Mutating a minibinder against a response regulator receiver domain

The target was a response regulator receiver domain-containing protein from Comamonadaceae, and the sequence used may cover only one domain of it.

Target sequence: MNGKRLLVVDDETQATALLKLILESEIEGCSVLVAHDGLEAVDTADRSAPHAVVMDLEMPKLDGERAARLIAKHSRDAQPLLIALSGNVHRLAAMKIGDPFHHLLSKPVDMDGLLAILR

Starting minibinder, 69 residues: MRRRRNRRANTRRVIRYYDSGDPELREFLLELARDIPIDDPDDREYAAELAAEPPERVGMLRLAIAVNR

Co-folded model of the target and the binder:
Amino acid sequence: MNGKRLLVVDDETQATALLKLILESEIEGCSVLVAHDGLEAVDTADRSAPHAVVMDLEMPKLDGERAARLIAKHSRDAQPLLIALSGNVHRLAAMKIGDPFHHLLSKPVDMDGLLAILR
Amino acid sequence: MRRRRNRRANTRRVIRYYDSGDPELREFLLELARDIPIDDPDDREYAAELAAEPPERVGMLRLAIAVNR
């Protein structure tokens, strides 16, 4: 019963609260941390070393792509799985897998698909 | 087409939590829903899909918006 540590990042607090509820209810043994901007996301990831990060791209202060690059850079040995989740389909279409995100998901999310990635 | 399927599935999932019979979860969801705005033009776009839900669940509209944002 080991816990996966997940980090969910979205500037909309209700979105992070709902996604946290869903993930913790449907992934056995996981714990979900939340952050509401890119700077908070980097700080939280530095402190918690999450197994995966689900990151909204368009946030105030530090955008999600820049935050993800910093998280990857700071993680050294234990790289988290980086998942972009964005309503900006134009921006997603311009991005490449692995640079820095391992998965690029559009909103509204395929929740079963996200759960399968994270399980 | 995939967007609409995902919206409907996500909305039904939140409704299942609301109808789970867990009073603490129901209260948490109602409290969370209270502060979610629904005046965004993008939210109005998929409000028509939400209109297919039973009228007694109109209070869950805000949560359905948030889970699909």

The site on the target included a helical face carrying Q14, A15, A17, L18, L21 and I22, and a neighboring stretch from S106 through P108 and V109 to M111. Much of it was nonpolar, but it also held the acids E12, E26, D110 and D112. Every structure and binding effect described here was computed, not measured. At each step a script mutated the best design so far, called the parent. All mutations were in the binder.

Step 1 combined N6V, I36M and L63Y, which likely made the design a looser binder than the parent. In the parent, N6 in helix 1 hydrogen bonded to the backbone of target P108 and lay against P108, V109 and D110. Loop residue I36 touched target Q14, and L63 in helix 4 touched target L18. The variant could not be placed reliably on the target. Valine cannot replace the asparagine's hydrogen bond, but no single mutation could be blamed.

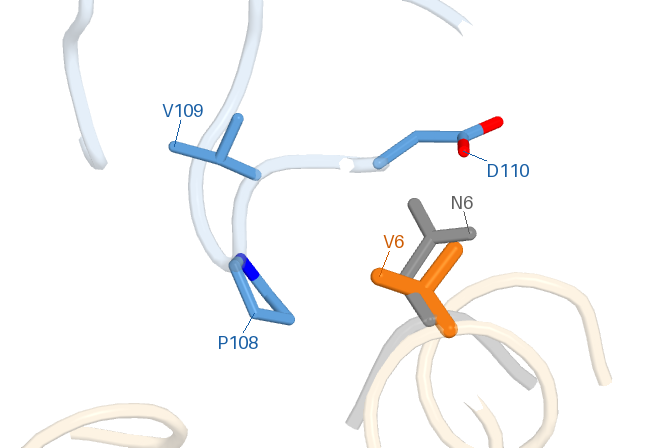
N6V beside target P108, V109 and D110, with the old side chain gray, the new one orange and target residues blue. Each close-up shows one of several predicted models, with close polar atoms joined by dashes; the discussion ignores those that don't recur across predictions.

With R7L, Y17R and L29Y in step 2, the modelled complex seemed far more loosely bound. Y17 in helix 1 had rested on target I22 and S25 and hydrogen bonded to E26. R7 had only grazed target P108, and L29 in helix 2 had grazed target L18 and L21. No dependable binding mode emerged. Losing the aromatic ring or crowding position 29 could each have contributed.

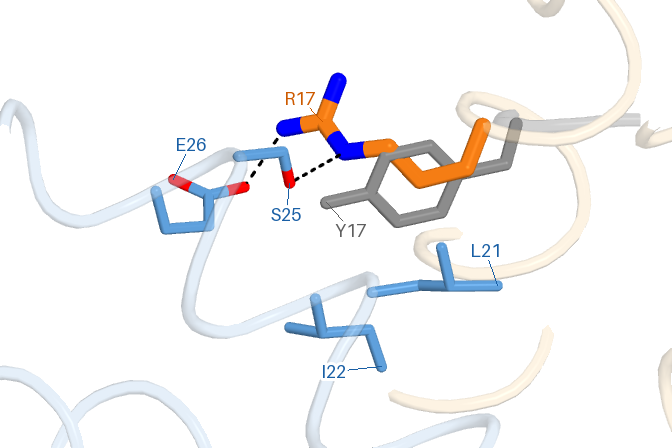
Y17R near target L21, I22, S25 and E26.

What L25K, V67L and N68M produced in step 3 was essentially unaltered predicted binding, so the parent stayed. K25 in helix 2 still touched target L21, and M68 in helix 4 still touched target P108. V67 had barely reached target L18, I22 and M111, whereas L67 settled against L18. Binder V14, F28 and L29 gained contacts on the helical face, while N10 lost target M111 and L63 lost target L18. The gains and losses may have cancelled.

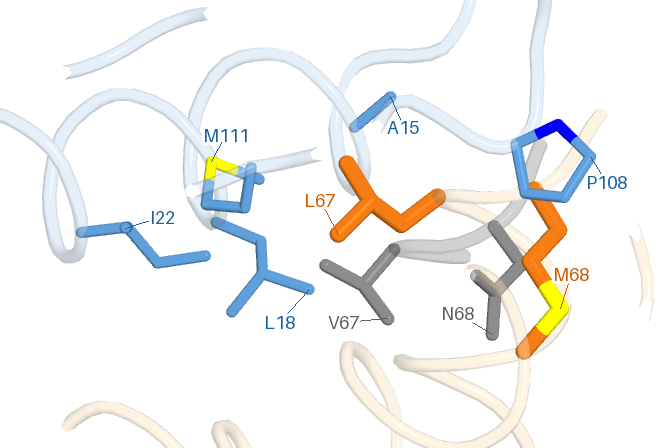
V67L and N68M with target A15, L18, I22, P108 and M111.

Step 4, with N6S, N10I and I36Y, amounted to a large predicted downgrade to binding. The parent's helix 1 asparagines hydrogen bonded to the target backbone, N6 at P108 and N10 at V109, and I36 leaned on target Q14. The variant had no trustworthy placement. An isoleucine side chain cannot bond to backbone as an amide does, which made N10I a plausible cause, though it was not isolated here.

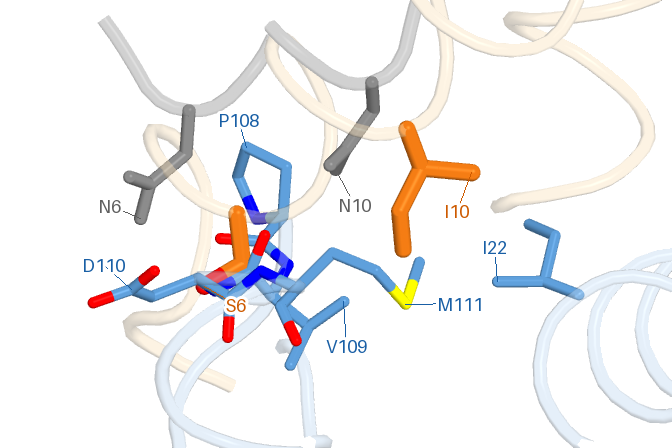
N6S and N10I laid onto the parent's pose, near target I22 and P108 through M111.

In step 5, the binder bearing Y17K was predicted to engage the target far less tightly than the parent did. This lone mutation removed the ring that covered target I22 and S25 and the hydroxyl that bonded to E26. Lysine could in principle pair with that glutamate, but no convincing complex formed. The starting interface apparently depended on the tyrosine.

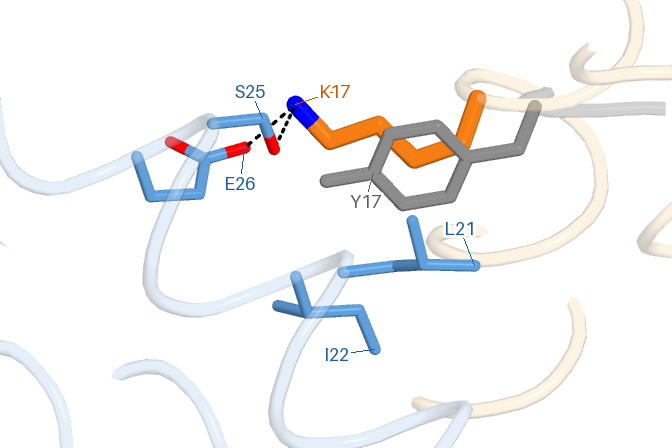
Y17K beside target L21, I22, S25 and E26.

Step 6 tried R13L, which likely left the binder neither tighter nor looser, and it was not kept. R13 in helix 1 had formed salt bridges with target E26 and D112 while lying across I22 and M111. Leucine retained only the I22 contact. The salt bridges therefore seemed to add little net benefit, perhaps because exposed charges are already well satisfied by water.

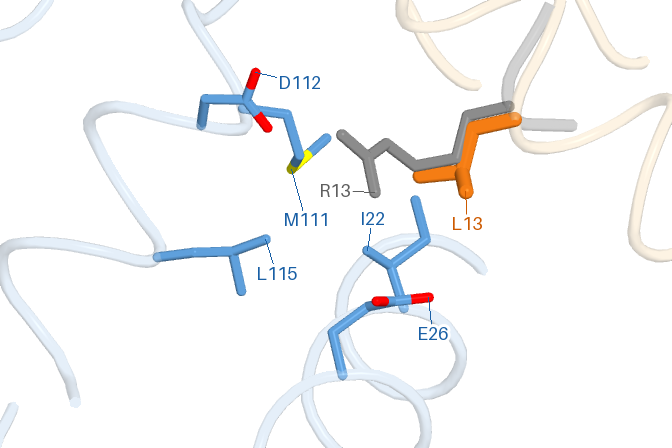
R13L among target I22, E26, M111, D112 and L115.

With R7P, L32F and L63F in step 7, the computed complex seemed much more loosely bound. L32 in helix 2 had fitted against target Q14, A17 and L18, and L63 had also met L18, while R7 only brushed target P108. The variant's position was uncertain. Proline may have disrupted helix 1, or the phenylalanines may have been too bulky around target L18.

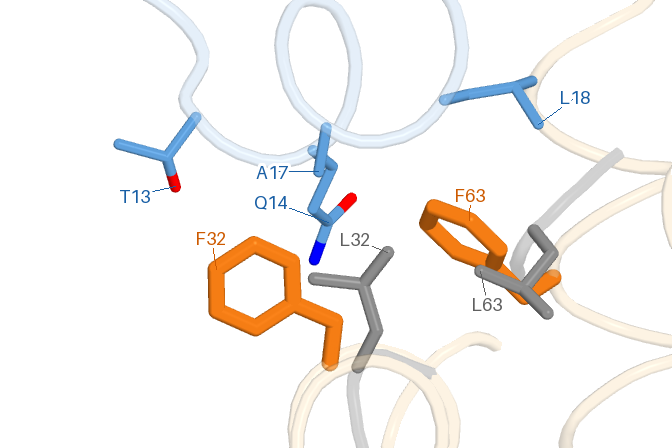
L32F and L63F near target T13, Q14, A17 and L18.

What N10I, R13N and V67T produced in step 8 was far weaker predicted binding. The mutations removed the amide that bonded to the backbone of target V109 and the charge that paired with E26 and D112. They also put a hydroxyl where valine had skimmed target L18, I22 and M111. No reliable complex was found. Since R13 had proved replaceable by leucine, losing its salt bridges was unlikely to be the whole explanation.

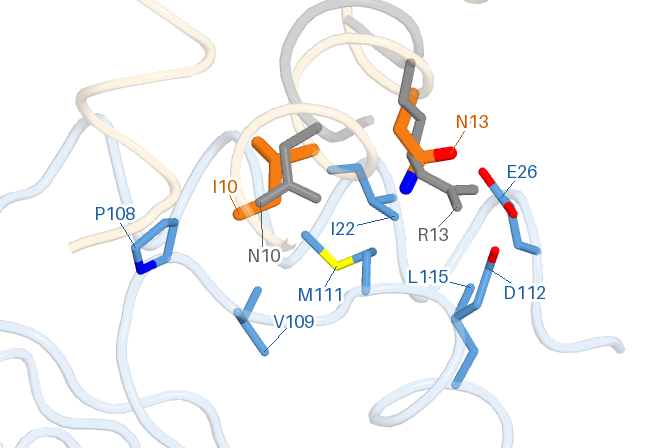
R13N and N10I overlaid on the parent's pose, with target I22, E26, V109, M111 and D112.

Step 9, L29V alone, counted as a large downgrade to predicted binding. L29 had made only glancing contact with target L18 and L21, and the variant could not be positioned with confidence, so the contacts did not explain the loss. Valine is shorter and less suited to helices, and it may have disturbed helix 2 or the binder's core.

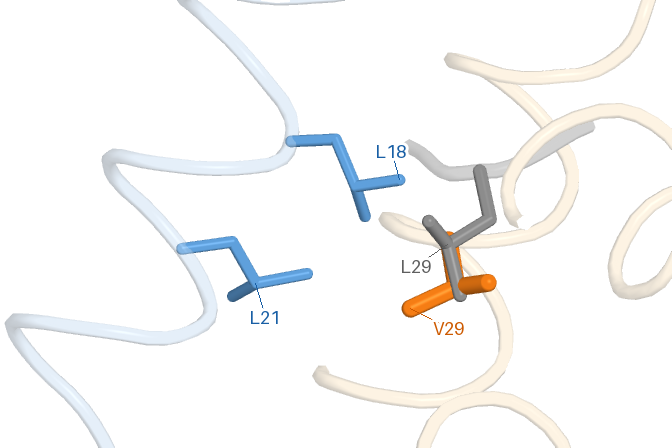
L29V beside target L18 and L21.

In step 10, the binder bearing R13L, V67S and R69K was expected to engage the target far less tightly than the parent. The terminal R69 had formed a salt bridge with target E12, and V67 had sat at the edge of contact with target L18, I22 and M111. The new contacts could not be established. R13L alone had been neutral, which pointed toward the small polar serine, the shorter lysine or the combination.

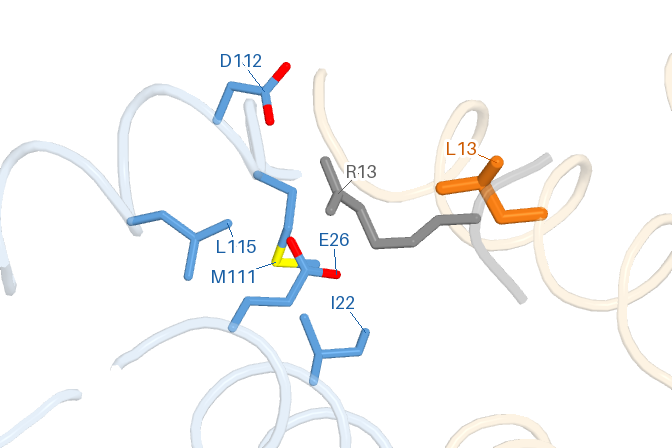
R13L superimposed on the parent's pose, near target I22, E26, M111, D112 and L115.

Step 11 brought N6K, Y17N and D35L, which likely made a far looser binder. N6 had held the target loop at P108, Y17 had spanned target I22, S25 and E26, and loop residue D35 had hardly touched target Q14. The variant found no well-defined position. Step 5 suggested that losing the tyrosine could have been enough, although the other mutations may have added to it.

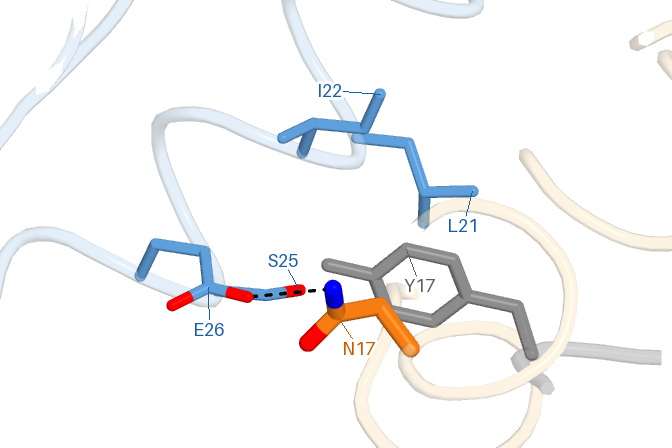
Y17N with target L21, I22, S25 and E26.

With A66L in step 12, the modelled complex seemed far more tightly bound. The alanine in helix 4 had scarcely reached target Q14, A15 and L18. Leucine pressed against Q14 and L18, and the neighboring binder V67 now also met L18. The longer nonpolar side chain probably filled a gap over the helical face. A66L was carried forward in the new parent.

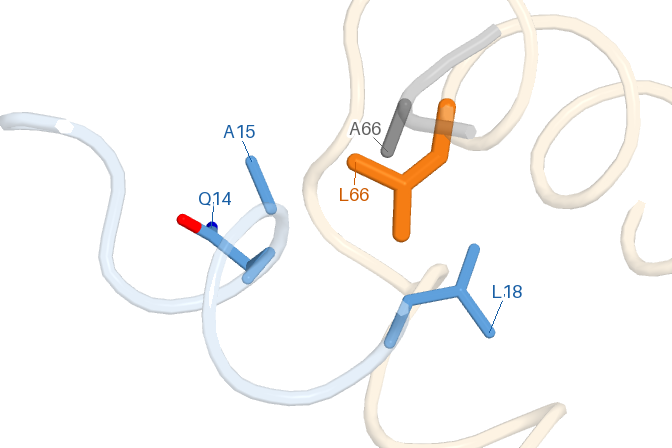
A66L near target Q14, A15 and L18.

What N6S, R16E and L66A produced in step 13 was much weaker predicted binding. S6 still touched target P108 but lacked the backbone hydrogen bond. R16 in helix 1 had paired with target E26, whereas the like-charged E16 made no lasting contact. A66 fell back from target Q14 and L18, binder V67 lost L18, and binder F28 lost target L21. Undoing step 12 probably explained much of the drop, though the helix 1 mutations could have shared in it.

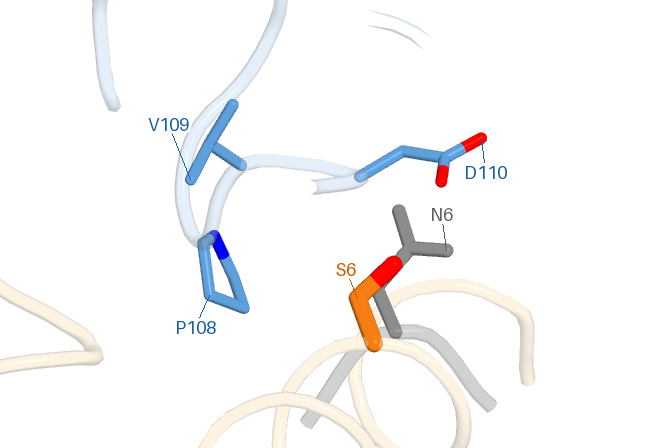
N6S beside target P108, V109 and D110.

Step 14, with N6L, S20E and V67L, was a predicted upgrade to binding. Where V67 had met only target L18, L67 reached L18, I22 and M111, and its backbone hydrogen bonded to that of V109. L6 gave up the hydrogen bond to target P108 but stayed against P108 and D110, and position 20 made no steady contact before or after. Binder R2 gained a salt bridge with target D110, L32 a backbone hydrogen bond to target Q14, and L66 a contact with target A15, while R13 left target I22. Fuller nonpolar coverage by L67 was a plausible reason, but it was not isolated, and V67L had brought no net gain in the different setting of step 3. All three mutations passed into the new parent.

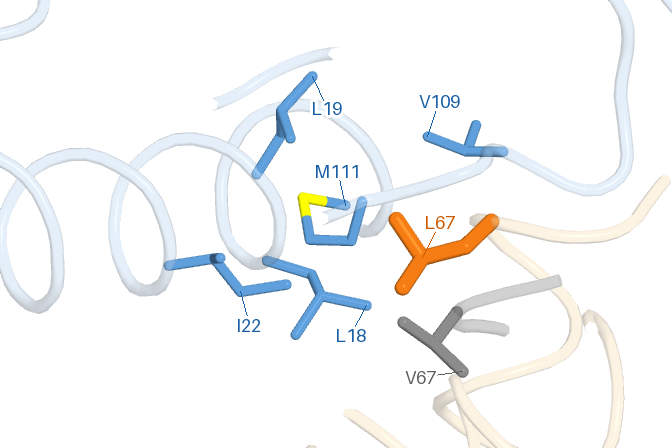
V67L among target L18, L19, I22, V109 and M111.

In step 15, the binder bearing Y17K, P54R and L66A was predicted to engage the target about as tightly as the parent, which was retained. K17 left target I22 but hydrogen bonded to S25 and formed a salt bridge with E26, which binder R16 released. Loop position 54 stayed out of contact, and A66 only skimmed target E12, Q14 and A15. Binder L32 lost its bond to target Q14 and its contact with L18, while R3, R13 and V14 picked up target K107, I22 and L18, respectively. Y17K and L66A had each appeared in large predicted losses earlier, so their effects seemed to depend on context. Perhaps the interface from step 14 was secure enough to rearrange around them.

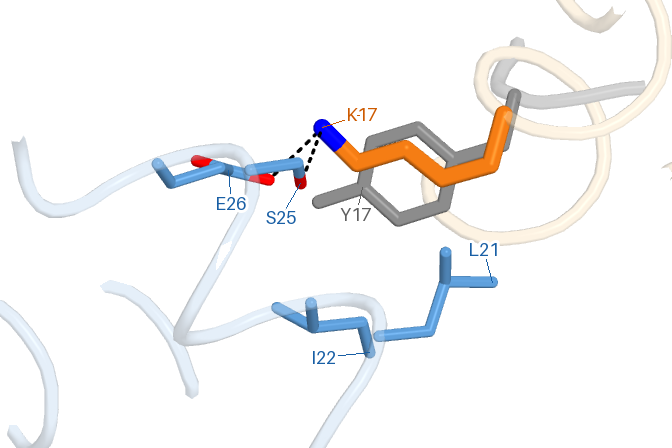
Y17K near target L21, I22, S25 and E26.

Step 16 tried N10L, which likely made the binder looser than the parent. N10 had hydrogen bonded to the backbone of target V109, while leucine merely brushed target I22 and M111. Binder N68 took up a bond to V109, and Y17 and L66 gained target S25 and E12, respectively. However, L63 and L66 both came off target L18, and I36 left target Q14. The asparagine may have kept the binder aligned on the site, which would also fit the poor predictions for both N10I variants.

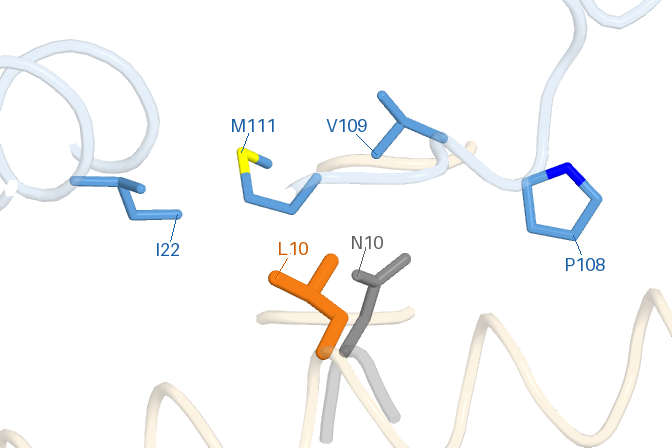
N10L with target I22, P108, V109 and M111.

The best design was the one from step 14, carrying N6L, S20E, A66L and V67L. It was predicted to bind far better than the start, with a confidently modelled interface.

Final sequence: MRRRRLRRANTRRVIRYYDEGDPELREFLLELARDIPIDDPDDREYAAELAAEPPERVGMLRLAILLNR

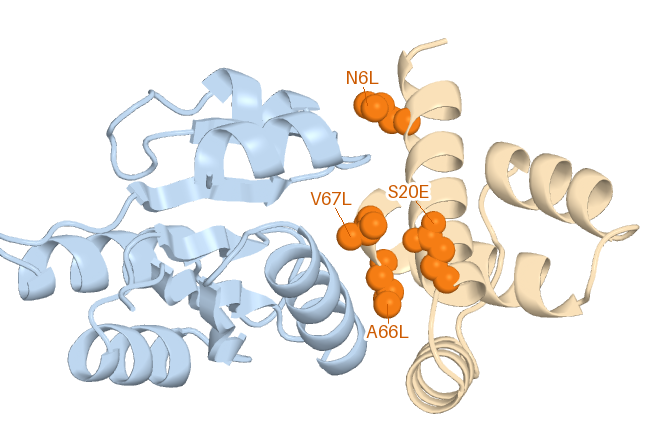
The whole final complex, with the target pale blue, the binder pale orange and side chains that differ from the start as orange spheres.

Overall, the predictions favored aliphatic side chains long enough to cover target L18 and its neighbors. Binder L32, L63, L66 and L67 converged there, with L67 extending to target I22 and M111, and leucine at 66 gave the only gain traced to a single mutation. Along the target loop, they favored asparagine at binder position 10 to bond with the V109 backbone, while position 6 could meet target P108 with a leucine. Tyrosine was the safer choice at 17, facing target I22 and E26, as lysine was tolerated only in a later combination. Binder R2, R13, R16 and R69 complemented the target's acids, although R13 could become leucine at little predicted cost. The predictions disfavored a nonpolar residue at 10 and valine at 29. On weaker evidence from combined mutations, they also argued against small polar residues at 67, aromatics at 32 and 63, an acid at 16 and proline in helix 1.